Target, a peptidase S9 prolyl oligopeptidase catalytic domain-containing protein from Sulfuracidifex (possibly one domain of it): MRCLVLHGKNSSPEKIKWLTDPISKFAEVESPFVDMEVSEIVEKFRHENYECFAGHSRGGTAALILGSIRPSVVIAVSSPTDRKLQLDHLSKFPDDTPQSSLYKDLSKVRDLDSSSPINYVEGLKNSSILLIYGDSDQIVPRRHGEVLCEKLANCRLEIVKGMKHSPMGQQIGQINRIISEFLKYYVNSRRIT
Starting binder, a 63-residue minibinder: MKKRKFSKKQQRRLKREFLRAVRSGKLTPLQRFHFETILENFLRRGFVDKREYERMKKLLEAR

Predicted starting complex, target first:
């Protein structure tokens, strides 16, 4: 299984080893550097033959949309599913916060709906989806996972207590366990056939 | 949590669609993984009880 793993805004492949490492036990991982908006990431990779798409934050938003094009495995961590909901949340923070900076950048995106996974449910119904959020994430609240999984029978939502926008310390081990438990069914499927 | 719930009629439809798809032919590894994750979600969401889950899992494993 080939898996595309995408980092978030102002990040890099090296900063998401906590995501790539557990996936690499089950898949051949490709983790390119991406410095563009969700729609441009989707256009870059939409014709590639990946069976799995994963990502953190903006990268997970792109992974969900890519995973709507054909039956796929999708793993998204701390990822917006509704960019209008994201914009509204970020608008509430003071100047000189990371949230205010992200708000300014998001306000410049021309078409928030086309970069919102919540609008791709018809395609996502055919994919196997794992969503992971921290209940202390002040950038992308867990509500993003709730709104998407309310529309999809095939959507697993996991909440990591005390996690902010990225896992730290023991939370990295918890993420590893969640991902490994989800992907173990793929190993069993390969062994049976 | 209290938003778009799947009605009991919708749950029965989803279960019928699962059974029809699983019985339709041999499954690729990706298709089998897809149906395994759906069945796990049925259990987590209460669409099936443990006994029904085990029956559906055995059917899936036989494919």
């Amino acid at each position: 299984m080939r898996c595309l793993v995408l980092h978030g805004k102002n990040s890099s492949p090296e900063k998401i080893k906590w995501l790539t490492d557990p996936i690499s036990k089950f898949a051949e991982v490709e983790s390119p550097f991406v410095d563009m908006e969700v729609s441009e990431i989707v256009e870059k990779f939409r014709h590639e033959n990946y069976e799995c798409f994963a990502g953190h934050s903006r990268g997970g938003t792109a992974a969900l949309i890519l995973g709507s094009i054909r039956p796929s495995v999708v793993i998204a961590v701390s990822s917006p599913t509704d960019r209008k909901l994201q914009l509204d949340h970020l608008s509430k923070f003071p100047d000189d916060t990371p949230q205010s900076s992200l708000y300014k950048d998001l306000s410049k995106v021309r078409d928030l709906d086309s970069s919102s996974p919540i609008n791709y449910v018809e395609g996502l119904k055919n994919s196997s989806i794992l969503l992971i959020y921290g209940d202390s994430d002040q950038i992308v609240p867990r509500r993003h996972g709730e709104v998407l999984c309310e529309k999809l029978a095939n959507c697993r939502l996991e909440i990591v207590k005390g996690m902010k926008h990225s896992p730290m310390g023991q939370q990295i081990g918890q993420i590893n366990r969640i991902i490994s438990e989800f992907l173990k069914y793929y190993v069993n499927s390969r062994r049976i056939t | 949590m209290k938003k778009r719930k799947f009605s009991k009629k919708q749950q029965r439809r989803l279960k019928r669609e699962f059974l029809r798809a699983v019985r339709s032919g041999k499954l690729t590894p990706l298709q089998r993984f897809h149906f395994e994750t759906i069945l796990e979600n049925f259990l987590r969401r209460g669409f099936v009880d443990k006994r029904e889950y085990e029956r559906m899992k055995k059917l899936l494993e036989a494919r």

Enzymes of this family are serine peptidases, typically cutting after proline. The site is a patch built from several pieces of the target: a helix with Glu146, Cys149, Glu150 and Lys151, the loop Leu152 to Asn154, the strand Cys155 to Glu158, and a late helix offering Phe182, Tyr185, Tyr186, Ser189 and Arg190. Pro71, Val73 and Asn126 to Ser128 complete it. It mixes greasy and aromatic surface with charges and exposed backbone.

The binder's helix 2 does most of the work. Its Phe33 sits among Val73, Phe182, Tyr185 and Tyr186, while Asn41 and Arg45 use their side chains to hydrogen-bond to the target's backbone. Phe6, in a loop, covers Lys151 to Ala153. All of this is computed, structures and outcomes alike: believable, perhaps, but never measured.

### Mutant 1: K2N and E40I

This mutant ranked worse than the starting design, which remained the parent. Lys2, in the N-terminal loop, had no steady contact with the target. Glu40, on helix 2, packed against the target's Tyr185 and hydrogen-bonded to it. Isoleucine can't make that hydrogen bond, which may have cost something, but the mutant had no reliable modelled pose, so its new contacts can't be read. Nor can the two swaps be separated.

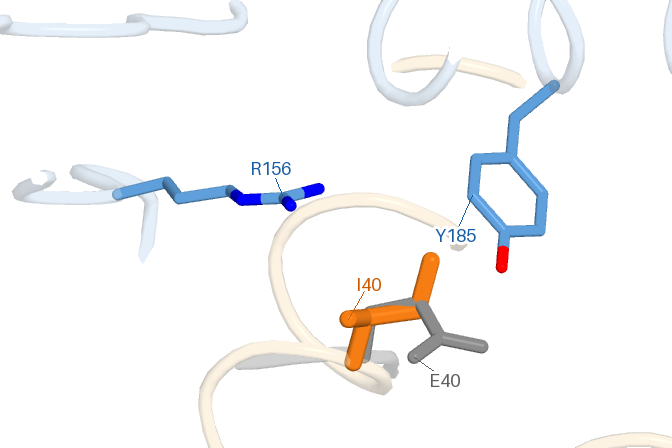
Close-up of E40I with target residues Arg156 and Tyr185; the old side chain is gray, the new one orange and the target's residues blue. Only one of the repeated predictions is pictured each time, with dashes for its possible hydrogen bonds; the discussion ignores those that don't recur across predictions.

### Mutant 2: R44K and R45F

Predicted affinity fell a long way with this pair, and the parent stayed. Both residues are on helix 2. Arg44 formed a salt bridge with the target's Glu158, although it also sat near the like-charged Arg156. Arg45's side chain hydrogen-bonded to the backbone of Cys149 and Leu152. Lysine keeps the positive charge at 44, but phenylalanine has no side-chain group to hydrogen-bond with at 45, so that loss is a plausible reason. With no dependable pose, it remains an inference.

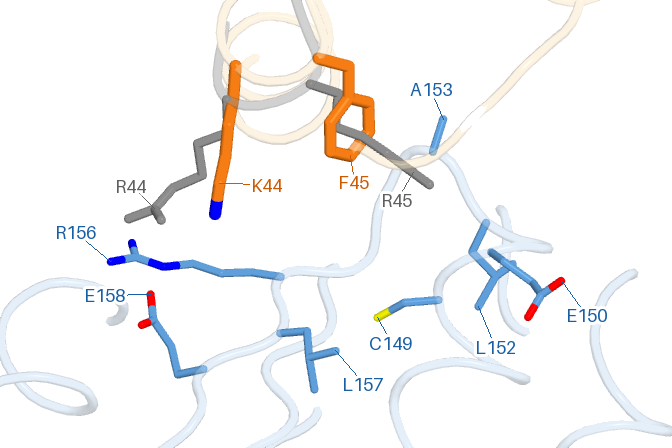
Close-up of R44K and R45F with target residues Cys149, Glu150, Leu152, Ala153, Arg156, Leu157 and Glu158.

### Mutant 3: M1N and P29W

In silico, this one underperformed the parent by a wide margin and was dropped. Met1 had touched nothing steadily. Pro29, on helix 2, packed on the target's Ser189 and Arg190. Tryptophan is far larger, and perhaps there wasn't room for it there. The model gave no trustworthy placement to check that against.

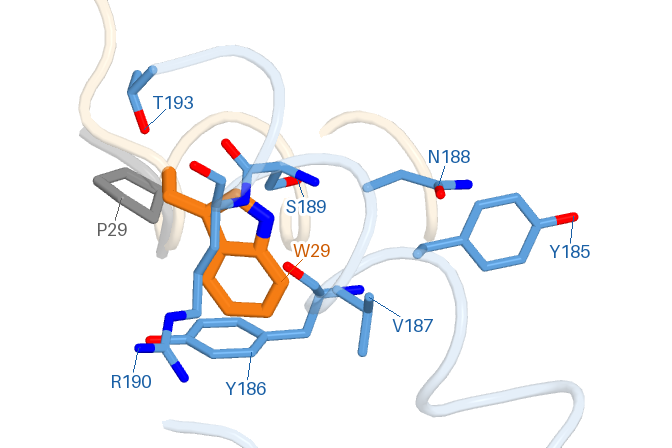
Close-up of P29W, laid onto the earlier design's pose, with target residues Tyr185, Tyr186, Val187, Asn188, Ser189, Arg190 and Thr193.

### Mutant 4: R4M, E36M and R45P

The triple swap ranked worse, so the parent didn't change. Arg4, in the N-terminal loop, packed on the target's Glu150 but had Lys151, a like charge, close by. Glu36 packed on Tyr185, and Arg45 made its backbone hydrogen bonds to Cys149 and Leu152. Proline can't replace those bonds and tends to disrupt a helix, which makes R45P a reasonable suspect. Still, three swaps arrived together, and the new interface wasn't modelled with confidence.

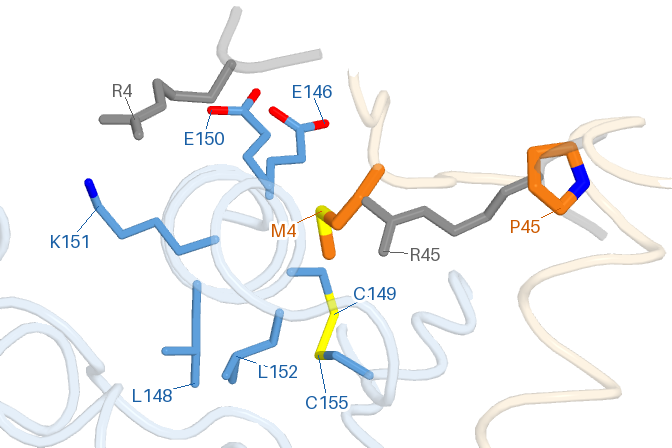
Close-up of R4M and R45P, laid onto the earlier design's pose, with target residues Glu146, Leu148, Cys149, Glu150, Lys151, Leu152 and Cys155.

### Mutant 5: F6Q and E36D

Together these swaps were predicted to impair binding, and the parent was kept. Phe6 had lain over the target's Lys151, Leu152 and Ala153, while Glu36 packed on Tyr185. Glutamine is polar and lacks the aromatic ring, so weaker greasy packing at position 6 is a likely contributor. Aspartate is also shorter than glutamate. No confident contacts were available for either replacement.

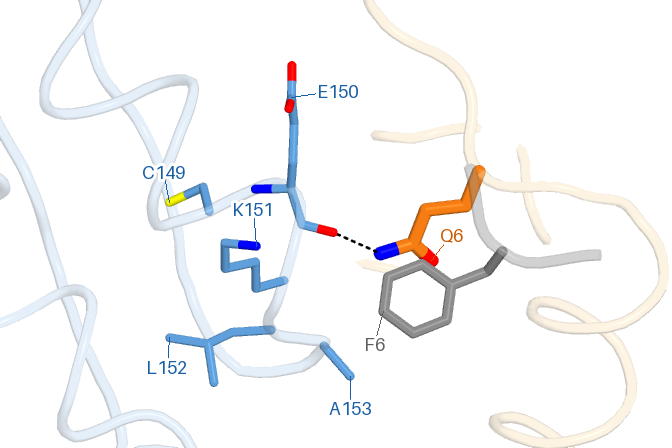
Close-up of F6Q with target residues Cys149, Glu150, Lys151, Leu152 and Ala153.

### Mutant 6: L14R and P29H

Far worse than the parent was the verdict here, and neither swap was carried forward. Leu14, on helix 1, only grazed the target's Ala153, while Pro29 packed on Ser189 and Arg190. Both replacements are bigger and more polar than what they replaced, which may suit these spots poorly. The pose was again too uncertain to say which one mattered.

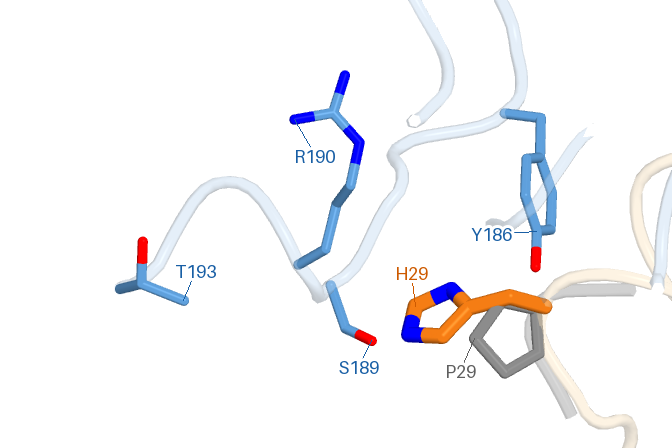
Close-up of P29H with target residues Tyr186, Ser189, Arg190 and Thr193.

### Mutant 7: K3Y and T37V

This mutant ranked better and became the new parent. Lys3, in the N-terminal loop, had no steady partner; Tyr3 packed on the target's Glu146, Glu150 and Leu157. On helix 2, Thr37 had hydrogen-bonded to Ser128 and packed on it and Phe182. Val37 gave up that bond, kept Phe182 and added Asn154. Elsewhere, the side chains of Asn41 and Arg45 gained hydrogen bonds to the backbone of Cys155, while His34 lost its contacts with Ser127 and Ser128. The new tyrosine contacts probably helped, though T37V came along with them.

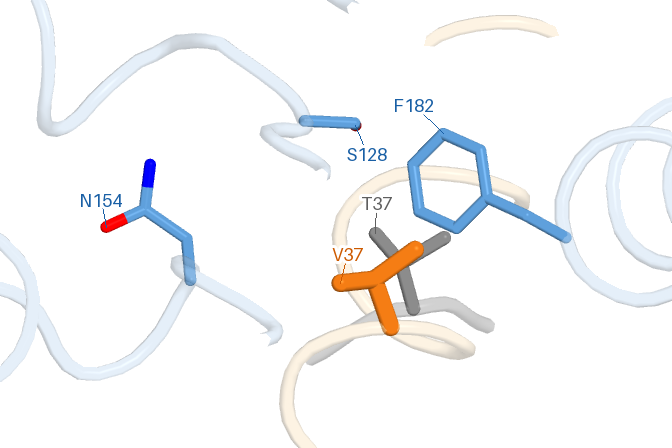
Close-up of T37V with target residues Ser128, Asn154 and Phe182.

### Mutant 8: K5P, L30Q and R32Y

Predicted affinity dropped sharply, leaving the parent in place. In the loop, Lys5 had packed on the target's Glu150, an opposite charge; Pro5 reached nothing steadily. On helix 2, Leu30 had packed on Pro71, whereas Gln30 made only marginal contact with Ser72, Val73 and Tyr186. Tyr32 did hold on to Arg32's partners, Ser189 and Ile192, and added Thr193, which Pro29 also picked up. The losses at 5 and 30 seem the likelier cause, but they can't be told apart.

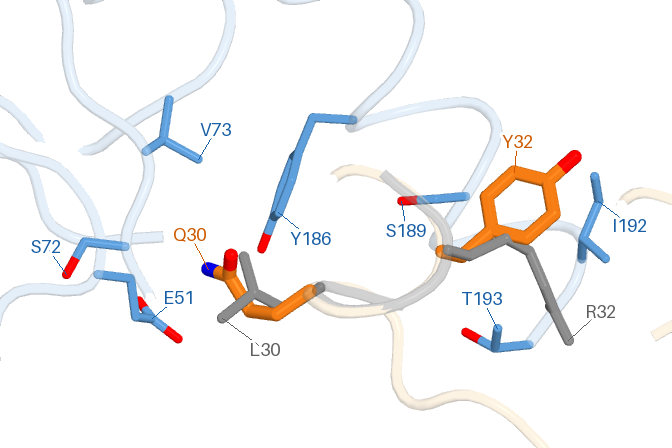
Close-up of R32Y and L30Q with target residues Glu51, Ser72, Val73, Tyr186, Ser189, Ile192 and Thr193.

### Mutant 9: A21G, F35Y and K58R

These three swaps outperformed the parent in silico and were carried forward. Position 21 is on helix 1, 35 on helix 2 and 58 on helix 3. None had a steady target contact before or after, so the contacts don't explain the gain.

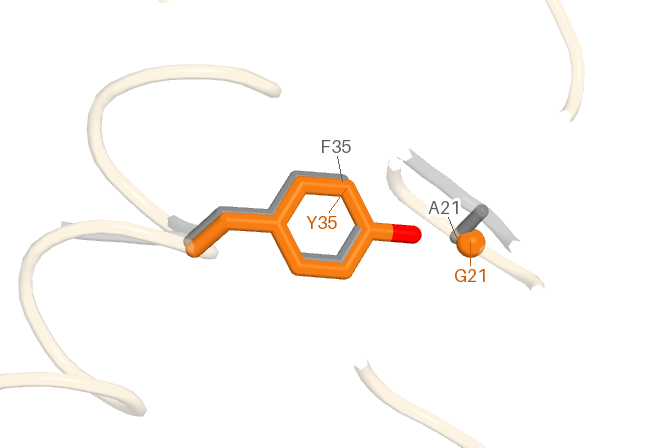
Close-up of A21G and F35Y, with no target residue close enough to be drawn.

### Mutant 10: R4M, F33L and I38L

Here the ranking got worse, and the parent held. Met4 still packed on the target's Glu150, and Leu38 kept Ile38's contact with Asn154 while adding Ala153. The clear loss was on helix 2: Phe33 had packed on Val73, Ser128, Phe182, Tyr185 and Tyr186, with its backbone hydrogen-bonded to Ser189. Leu33 kept only Val73, Ser128 and Tyr185. A smaller side chain without a ring probably fills that aromatic pocket less well. Small shifts elsewhere went both ways: Leu30, for example, traded Pro71 for Glu51.

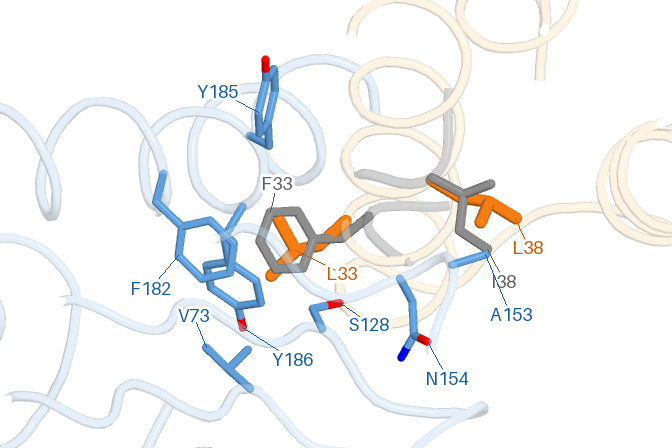
Close-up of F33L and I38L with target residues Val73, Ser128, Ala153, Asn154, Phe182, Tyr185 and Tyr186.

### Mutant 11: R4G and E36M

This pair was predicted to improve binding and became the parent. Gly4 lost Arg4's contact with the target's Glu150. On helix 2, Glu36 had made only slight contact with Tyr185 and Ser189, while Met36 packed properly on Tyr185. A greasy side chain plausibly suits that aromatic ring better than a charged one. Arg44's side chain also gained a hydrogen bond to the backbone of Leu157. How much each swap contributed isn't known.

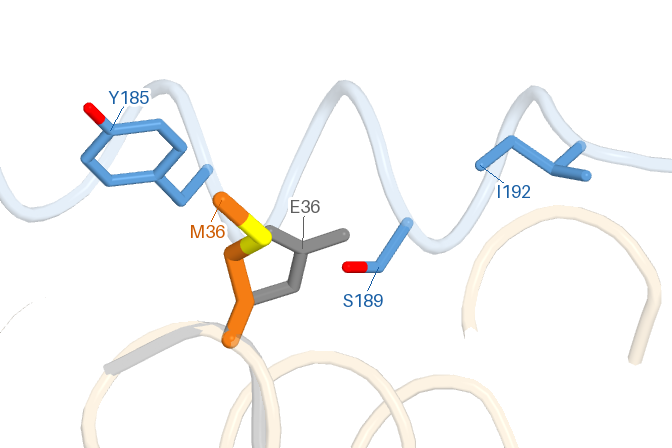
Close-up of E36M with target residues Tyr185, Ser189 and Ile192.

### Mutant 12: F6K and R45P

The result was far worse than the parent, which stayed. Phe6 had packed on the target's Lys151 and Leu152. Lys6 packed on Ala153 instead and hydrogen-bonded to the backbone of Ala153 and Cys155. Arg45 had been bonded to the backbone of Cys149, Leu152 and Cys155, and Pro45 had no steady contact at all. The whole pose shifted, and Val37 and Ile38 both lost Asn154. Losing Arg45's bonds probably hurt, but F6K may have contributed too.

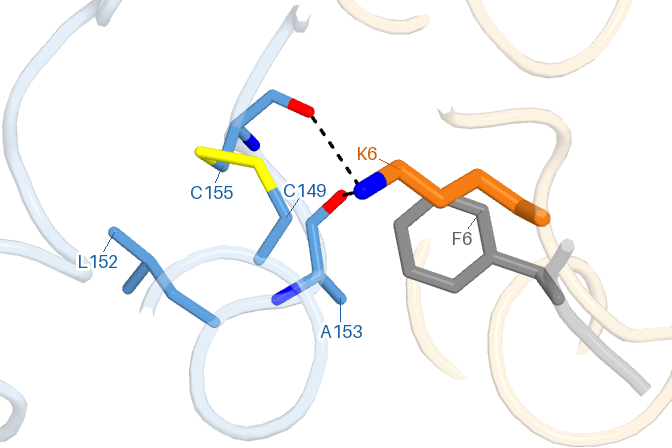
Close-up of F6K, with the old binder laid onto the new pose, and target residues Cys149, Leu152, Ala153 and Cys155.

### Mutant 13: Q31E and E40I

Predicted affinity hardly moved, so the parent was kept. Position 31, on helix 2, had no steady target contact with either residue. At position 40, glutamate and isoleucine both packed on the target's Tyr185. In this parent Glu40 no longer hydrogen-bonded to that tyrosine, which may be why isoleucine cost nothing noticeable.

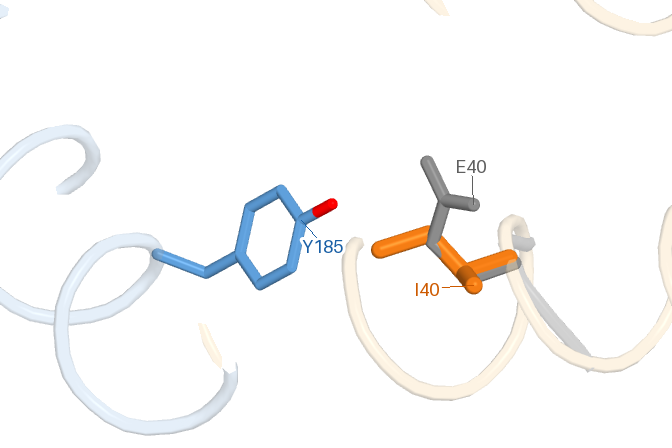
Close-up of E40I with target residue Tyr185.

### Mutant 14: Q10E and E40I

Again the ranking was about level, and the parent stayed. Position 10, on helix 1, was away from the target before and after the swap. Ile40 packed on the target's Tyr185 just as Glu40 had, so a similar result is unsurprising.

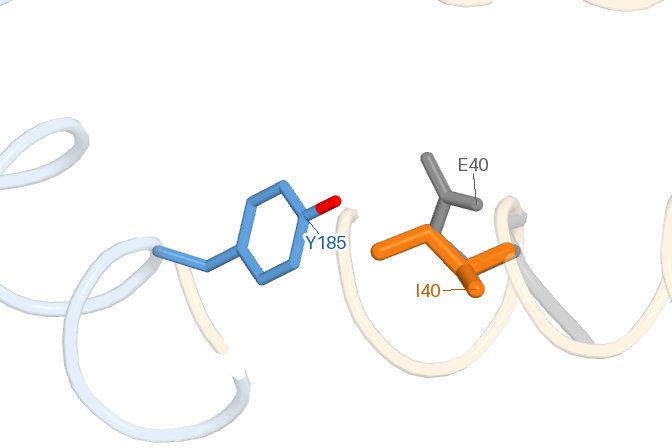
Close-up of E40I with target residue Tyr185.

### Mutant 15: E40G and N41K

This mutant ranked far worse, and the parent was retained. Gly40 lost the packing on the target's Tyr185. Asn41's side chain had hydrogen-bonded to the backbone of Ala153 and Cys155; Lys41 bonded to that of Cys149, Leu152 and Cys155. Yet the pose shifted, Arg45 lost its bonds to Cys149 and Leu152, and Arg44 lost its bond to Leu157. The longer lysine may have displaced Arg45 from its partners, although E40G could also have played a part.

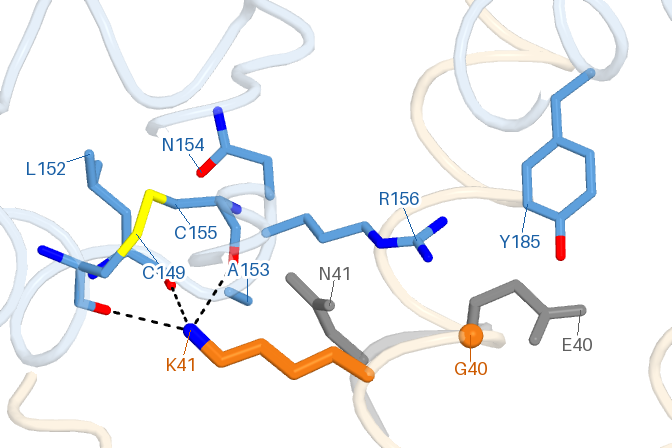
Close-up of N41K and E40G with target residues Cys149, Leu152, Ala153, Asn154, Cys155, Arg156 and Tyr185.

### The best design, and what this target wants

The best design overall was the mutant that added R4G and E36M to K3Y, T37V, A21G, F35Y and K58R. It ranked far better than the starting design in silico.

Final binder: MKYGKFSKKQQRRLKREFLRGVRSGKLTPLQRFHYMVILENFLRRGFVDKREYERMKRLLEAR

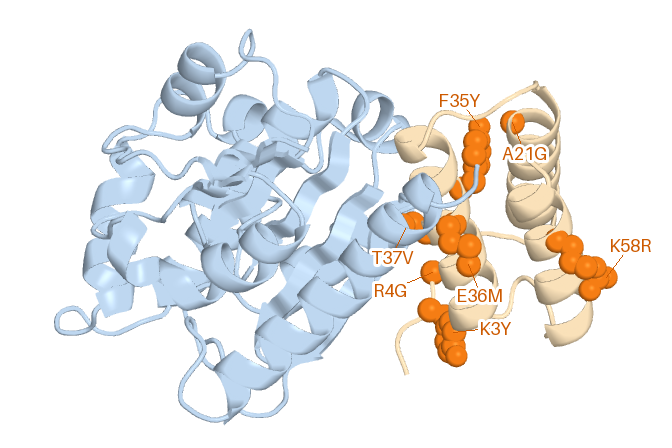
The whole final complex, with the target pale blue, the binder pale orange and the side chains that differ from the start shown as orange spheres.

The predictions favor a helix that sets greasy side chains against the target's aromatic surface and polar ones against its exposed backbone. Phe33 is the centerpiece of the first group, facing Val73, Phe182, Tyr185 and Tyr186, and trimming it to leucine went with a worse rank. Met36 on Tyr185 and Val37 on Phe182 and Asn154 fit the same pattern, though each arrived with another swap.

For the second group, the predictions favor keeping Arg45 and Asn41, whose side chains bond to the backbone between Cys149 and Cys155. Every mutant that replaced either one ranked worse, always with other swaps present. Arg44, facing Glu158, looks worth keeping on thinner evidence.

At the edges, an aromatic residue at 6 is favored over glutamine or lysine, and a compact proline at 29 over tryptophan or histidine. Tyr3 looks useful beside Glu146 and Glu150. Leu30 and Lys5 are best left alone, though they were changed only once, and together. Position 40 is more forgiving: isoleucine matched glutamate in the later parent, whereas glycine appeared only in a much worse mutant. Above all, the predictions advise against proline at 45 and against swaps that disturb the backbone-bonding side chains. Gains can also come from positions far from the target, as mutant 9 showed, for reasons the contacts don't reveal.